User: A tyrosine sits on a helix of my target, among arginines and histidines. The target is the chromosomal replication initiator DnaA C-terminal domain-containing protein from Aurantimonas coralicida, paired with an 85-residue minibinder.

Target: MNGPTIRCIQRETAIAFDVPLDAMTERGATRDLTRARHAAMYLARCLTNKSFPVVARCFGRDHATIMYGVDRVRHFHQRDPDFKRRINAAAEAVAKTVK

Starting binder: MSLNPELNRELAELVEEALEAARKEPGKFSPEFLAALRKIFRFKRENEFSEEVKRFVNWVYGAVREDEPDDAVEILEELLELLRQ

Predicted complex (target, then binder):
């Protein structure tokens, strides 16, 4: 297995969005924490070959929640240029850890 | 024009009702807010809407499931803008 781990993605996304790592598994969050969590879900689906159920377990959620978060990023959150910058930075950081 | 602008107007009225309920008790899913959201979910289920409109309503449902009331309000505000172009 040569791809990034979901834990690596969670860690690098938390750094890029300037949120605590615990935000990835907590519920009832501010807008900033929610957006960071959705970004990590999206990157987990885009950068790994893991199924929705596997990703969901890493976030402490069900797979329908992962689908919702991915869809929010794909069709909404990326309209915000700051979000777009941060998720791209997270993806770049993840790519560096694999090489 | 959309195939059924009357449905879009009716949905917009329900969305406005939900936003007004949310403003009364910000930051949570009050009983009044949830009741207004259930009207929206029923109306979407019983009628035909564009895929884009349906996506927004499904996102509201997701925000309720995740206990994210601020995200729900943001989604509803964008949906209202879409319905009233």
């Amino acid at each position: 297995m040569n791809g990034p781990t979901i834990r690596c993605i969670q860690r690098e996304t938390a750094i890029a969005f300037d949120v605590p790592l615990d935000a990835m598994t907590e519920r009832g969050a501010t807008r900033d924490l929610t957006r960071a969590r959705h970004a990590a879900m999206y990157l987990a689906r885009c950068l790994t070959n893991k199924s929705f159920p596997v990703v969901a377990r890493c976030f402490g959620r069900d797979h329908a929640t992962i689908m919702y978060g991915v869809d929010r990023v794909r069709h909404f959150h990326q309209r915000d240029p700051d979000f777009k910058r941060r998720i791209n930075a997270a993806a770049e950081a993840v790519a560096k850890t694999v090489k | 024009m959309s195939l059924n602008p009357e449905l879009n107007r009716e949905l917009a009225e329900l969305v406005e009702e939900a936003l007004e309920a949310a403003r009364k008790e910000p930051g949570k899913f009050s009983p009044e807010f949830l009741a207004a959201l259930r009207k929206i979910f029923r109306f979407k289920r019983e009628n035909e809407f564009s895929e884009e409109v349906k996506r927004f309503v499904n996102w509201v449902y997701g925000a309720v499931r995740e206990d994210e009331p601020d995200d729900a309000v943001e989604i509803l505000e964008e949906l209202l803008e879409l319905l009233r172009q």

Model: That tyrosine is the target's Tyr68, contacted by the binder's third and fourth helices. All structures and binding changes here are computed, not measured in a lab. Each design mutates the best design so far and is compared with it.

User: What does Ala63Tyr do?

Model: It ranks worse. The binder's Ala63, in helix 3, only grazes target Tyr68, and the mutant has no reliably predicted binding mode. A ring may not fit there.

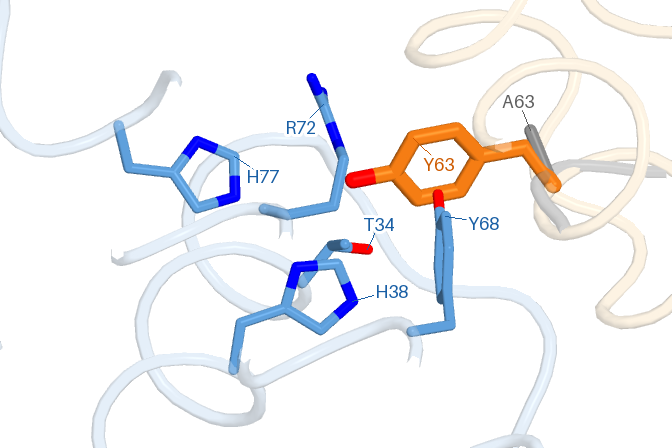
Ala63Tyr overlaid on the earlier pose near target Tyr68, with the old side chain gray, the new one orange and target residues blue. Each close-up shows one of several predicted models, with close polar atoms joined by dashes; the text follows the consensus of the predictions, so the two can differ.

User: And Asp71Glu?

Model: Predicted affinity is far higher, making this the best design so far. In helix 4, the aspartate hydrogen-bonds to target Tyr68 and forms a salt bridge with Arg72. Glutamate gives up the hydrogen bond but keeps the bridge, adds another to target Arg35, and rests against Thr34 and His38. Its extra carbon probably carries the negative charge further into this basic patch.

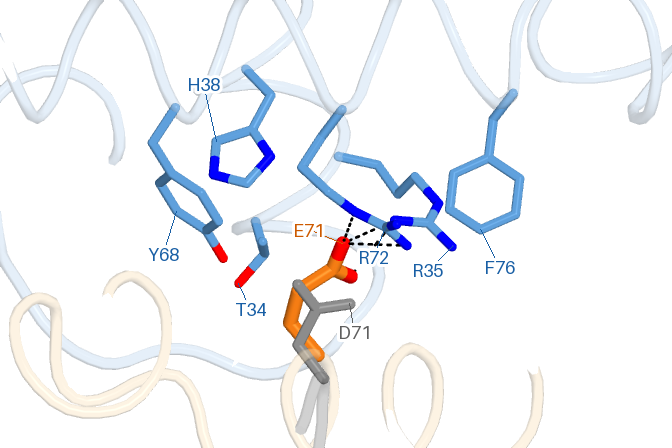
Asp71Glu with target Thr34, Arg35, His38, Tyr68 and Arg72.

User: What about Ala63Leu/Glu71Lys?

Model: The predicted effect is strongly negative, and no dependable pose emerges. Lysine puts a positive charge where glutamate pairs with target Arg35 and Arg72, while leucine adds bulk beside target Tyr68. Either could be responsible.

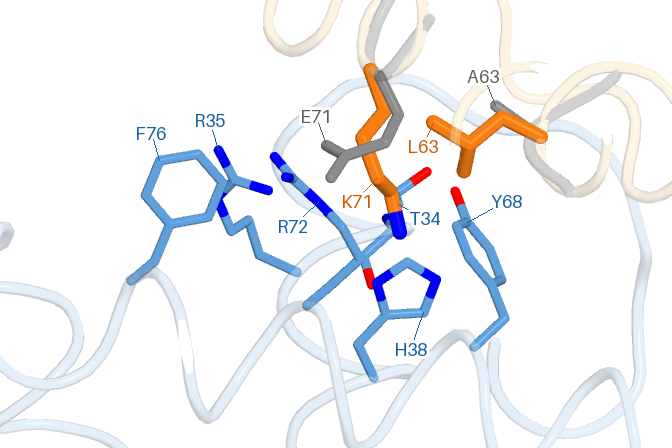
Ala63Leu/Glu71Lys overlaid on the earlier pose, with target Arg35, Tyr68 and Arg72.

User: How does Asp67Thr/Ile75Tyr fare?

Model: It ranks far worse. The binder's loop residue 67 loses most of its contact with target Gly28. In helix 4, tyrosine lies against target Arg72 as isoleucine does and adds a hydrogen bond, but binder Trp59 and Glu66 stop packing against target Tyr68. The two mutations' effects cannot be separated.

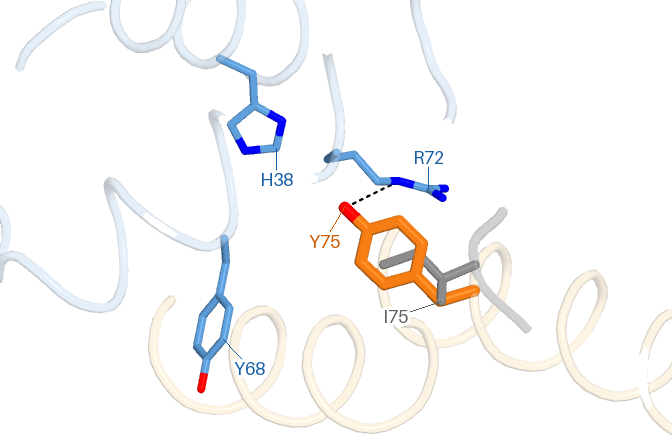
Ile75Tyr with target His38, Tyr68 and Arg72.

User: Next, Glu68Asp?

Model: This is expected to be a much weaker binder. Glu68, in the loop between helices 3 and 4, forms a salt bridge with target Arg37 and hydrogen bonds with His38 and Tyr68. Aspartate reaches only target Thr34. Binder Glu66 takes over Arg37 and His38 but drops its hydrogen bonds to target Gly28 and Thr65. Length seems to matter as well as charge.

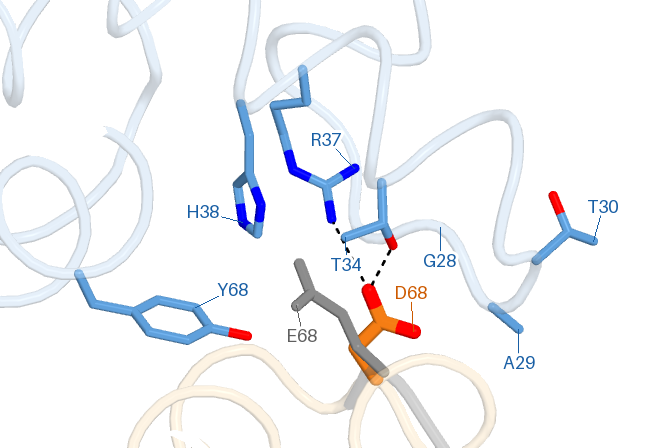
Glu68Asp with target Thr34, Arg37, His38 and Tyr68.

User: And Glu66Asp?

Model: Predicted affinity is lower. Glu66, in helix 3, pairs with target Arg27 and Arg61 and also contacts Gly28, Thr65 and Tyr68. Aspartate retains only Thr65, and is probably too short for the arginines.

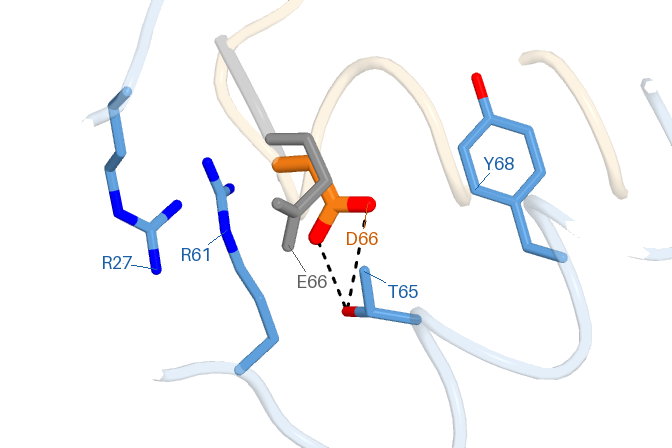
Glu66Asp with target Arg27, Arg61, Thr65 and Tyr68.

User: What happens with Trp59Tyr/Glu78Val?

Model: The pair is predicted to be very damaging. Trp59, in helix 3, covers target Tyr68, Asp71, Arg72 and His75. The binder shifts, and tyrosine sits toward target Ala64 and Met67, away from the last two. In helix 4, valine still touches target Arg72 but cannot make Glu78's salt bridge to it or hydrogen bond to His75. Both losses may contribute.

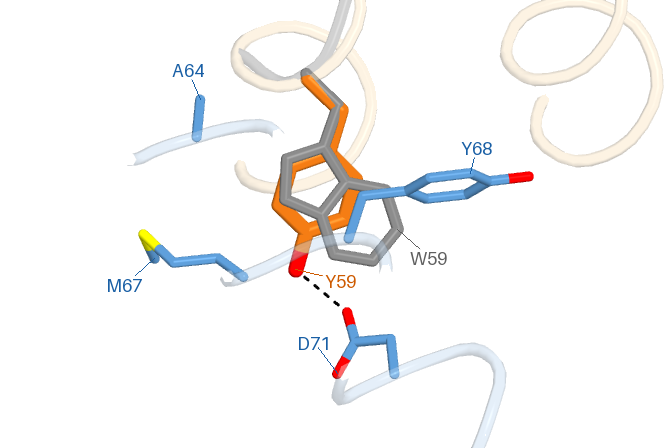
Trp59Tyr with target Ala64, Met67, Tyr68 and Asp71, the old binder overlaid on the new pose.

User: And Ile75Trp?

Model: It ranks far worse. Isoleucine nestles against target Arg72, whereas tryptophan leaves the binder's placement uncertain. The large ring may crowd this spot.

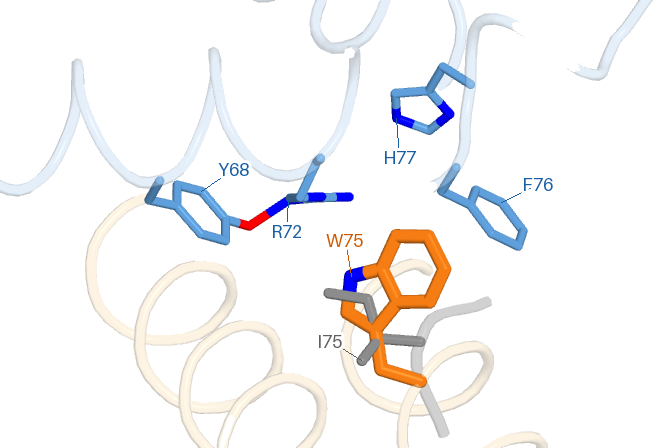
Ile75Trp with target Tyr68, Arg72, Phe76 and His77.

User: What does Glu68Ala do?

Model: The predicted effect is strongly negative. Alanine just brushes target Thr34, forfeiting the bonds to Arg37, His38 and Tyr68. Binder Glu66 again moves to Arg37 and His38, this time abandoning target Arg61. Together with the aspartate result, this suggests position 68 needs a long acid.

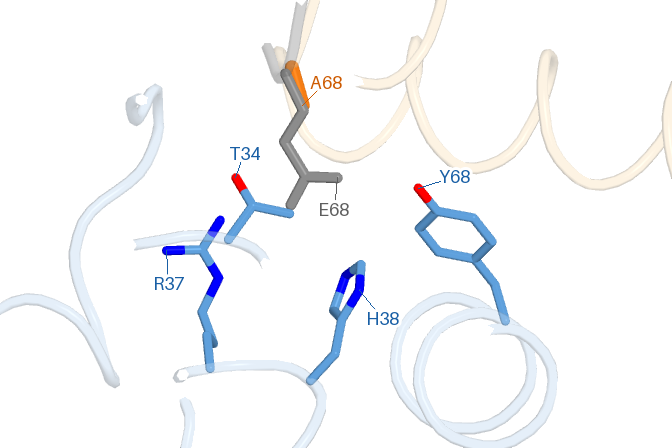
Glu68Ala with target Thr34, Arg37, His38 and Tyr68.

User: How about Ala63Ile?

Model: Predicted affinity is far lower. Alanine's light contact with target Tyr68 gives way to a complex that cannot be modelled with confidence. As with tyrosine, lack of room is a plausible reason.

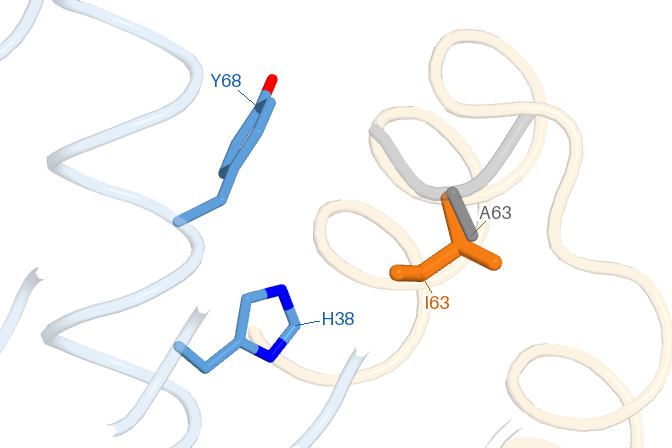
Ala63Ile overlaid on the earlier pose, with target His38 and Tyr68.

User: And Phe56Asn/Glu81Phe?

Model: That design ranks worse. Phe56, in helix 3, leans on target His75, and asparagine finds no lasting partner. Position 81, in helix 4, has none before or after. Binder Glu71 also slips off target His38. Losing the ring may matter, but neither mutation appears alone.

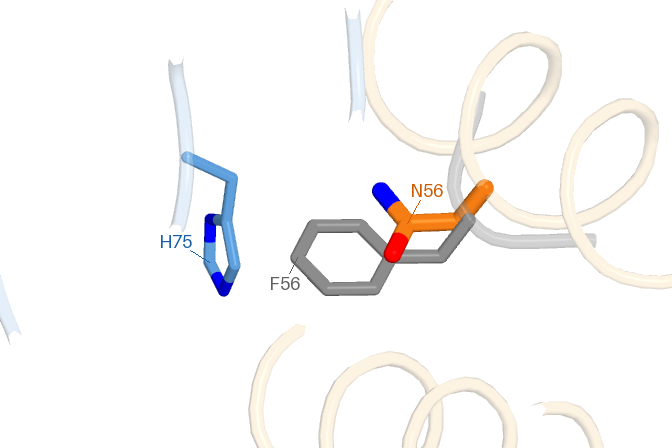
Phe56Asn with target His75.

User: What about Glu66Tyr?

Model: It is predicted to be highly damaging. Tyrosine lies against target Met41, Arg61, Thr65 and Tyr68, but the salt bridges to Arg27 and Arg61 disappear. Packing apparently cannot replace them.

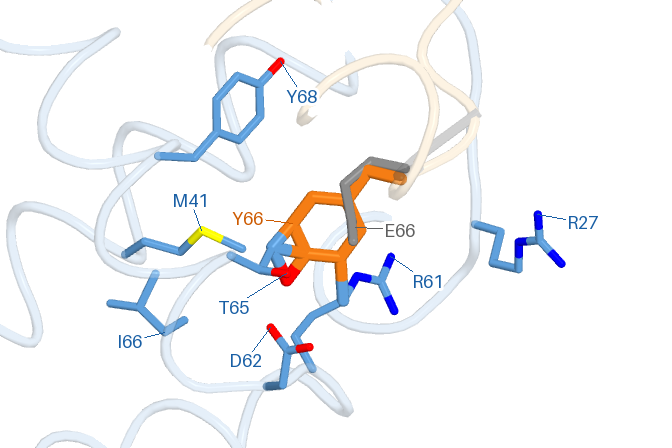
Glu66Tyr with target Arg27, Met41, Arg61, Thr65 and Tyr68.

User: And Glu66Leu?

Model: A much weaker binder is expected. Leucine keeps the packing against target Thr65 and Tyr68 but none of glutamate's salt bridges or hydrogen bonds. All three replacements here lose the pairing with the arginines, the likely common cause.

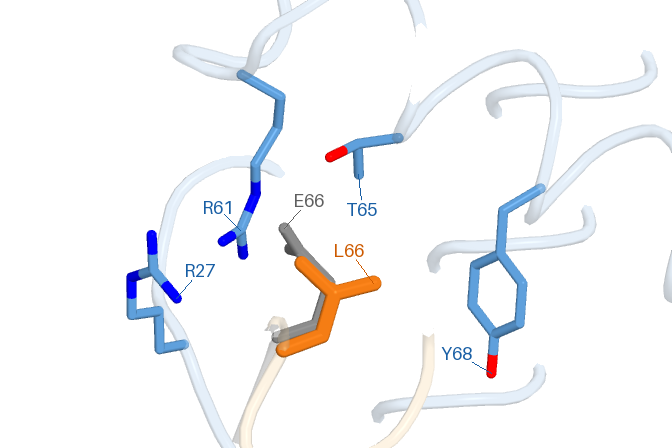
Glu66Leu with target Arg27, Arg61, Thr65 and Tyr68.

User: How does Arg65Lys/Pro69Thr compare?

Model: It ranks better and becomes the best design so far. Arg65, in helix 3, only skims the target, while lysine forms a salt bridge with target Asp62. At the start of helix 4, proline has no consistent partner and threonine grazes target Ala29. Binder Glu66 and Asp67 lose touch with target Gly28. The new bridge may explain the gain, though neither mutation is isolated.

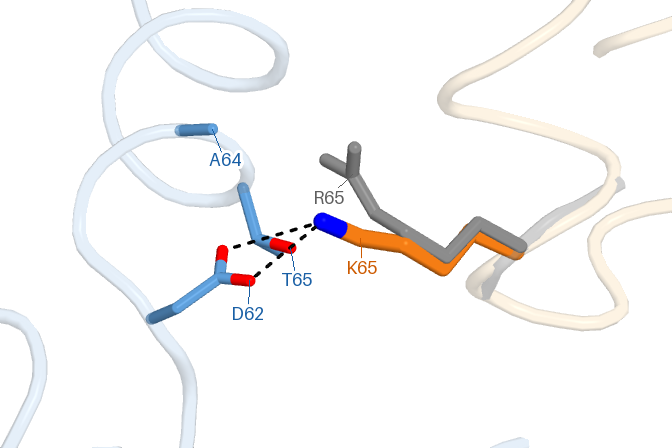
Arg65Lys with target Asp62, Ala64 and Thr65.

User: And Gly27Thr?

Model: It is predicted to be tolerated, ranking about the same, and is not carried forward. This binder loop position makes only glancing contact with target Ala29 either way.

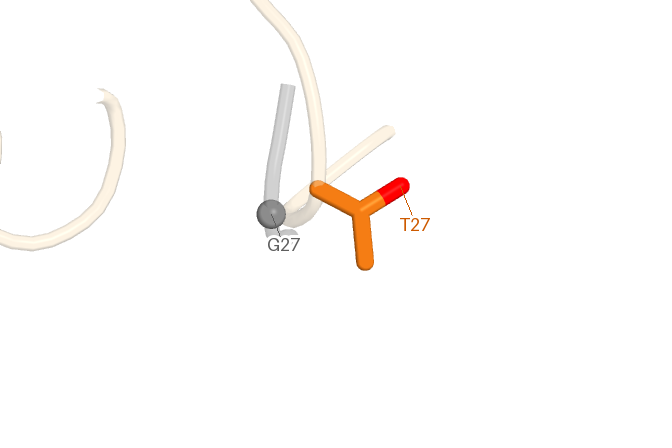
Gly27Thr, with no target residue near enough to draw.

User: What does Ala63Leu/Glu78Tyr do?

Model: Predicted affinity is much lower, with no trustworthy pose. Tyrosine removes the charge that pairs Glu78 with target Arg72, and leucine enlarges the side chain beside target Tyr68. Other large residues at 63 fare poorly alone, so this says little about Tyr78.

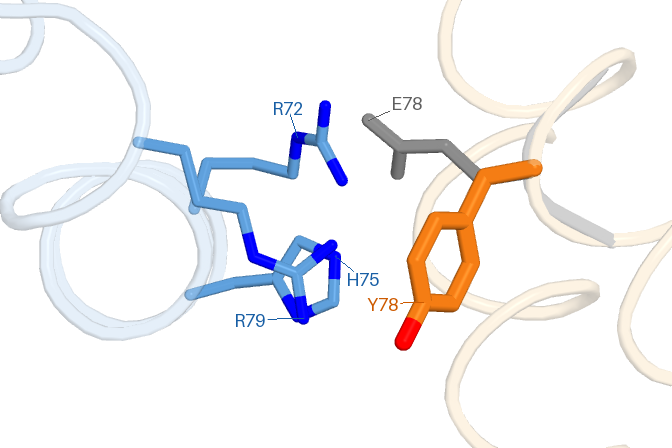
Glu78Tyr overlaid on the earlier pose, with target Arg72, His75 and Arg79.

User: And Gly62Phe?

Model: It is predicted to be advantageous and is kept. Glycine, in helix 3, hardly reaches target Tyr68, while phenylalanine settles against Ala64, Thr65 and Tyr68, probably filling empty space. Binder Glu71 gains a hydrogen bond to target His77, although binder Phe56 and Glu78 let go of target His75.

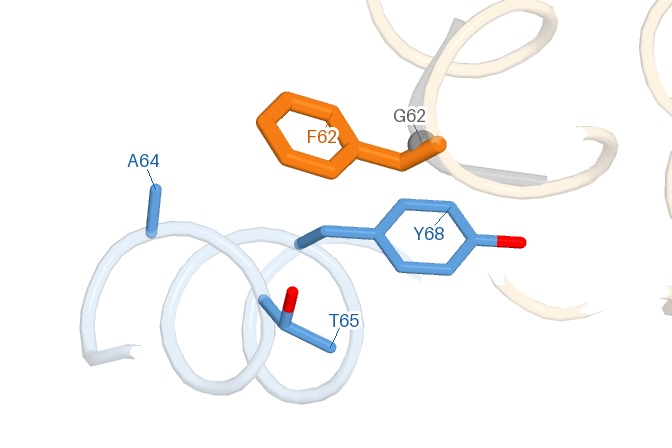
Gly62Phe with target Ala64, Thr65 and Tyr68.

User: Which design is best overall?

Model: The one carrying Gly62Phe/Arg65Lys/Pro69Thr/Asp71Glu. It ranks far better than the start, and its interface is confidently predicted.

Final binder: MSLNPELNRELAELVEEALEAARKEPGKFSPEFLAALRKIFRFKRENEFSEEVKRFVNWVYFAVKEDETDEAVEILEELLELLRQ

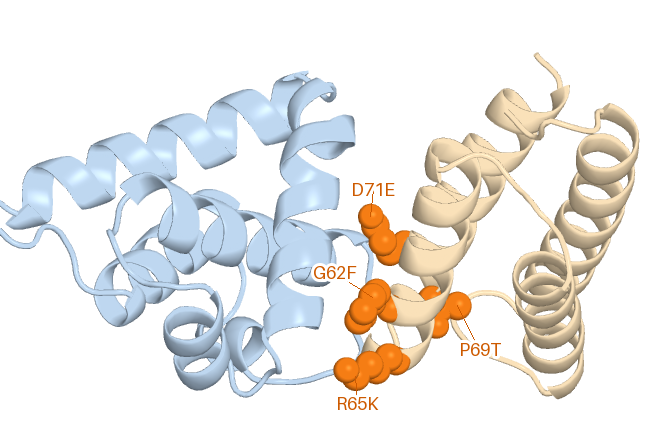
The final complex, with the target pale blue, the binder pale orange and the mutated side chains as orange spheres.

User: What does this target want from a binder?

Model: The predictions favor long acidic side chains around an aromatic center. Binder Glu66 reaches target Arg27 and Arg61, Glu68 reaches Arg37 and His38, and Glu71 reaches Arg72. Glutamate outranks aspartate at all three. Binder Glu74 and Glu78 add salt bridges in the final model, though their separate value is unknown.

At the center, binder Phe62 and Trp59 cover target Tyr68, and Ile75 lies against target Arg72. Binder Lys65 meets the acidic target Asp62, but its support comes from a double mutation.

The predictions disfavor enlarging binder Ala63, placing a large ring at 75, and shortening or neutralizing the glutamates at 66 and 68. Bulk is favored at 62 and disfavored right next door, so its exact placement matters.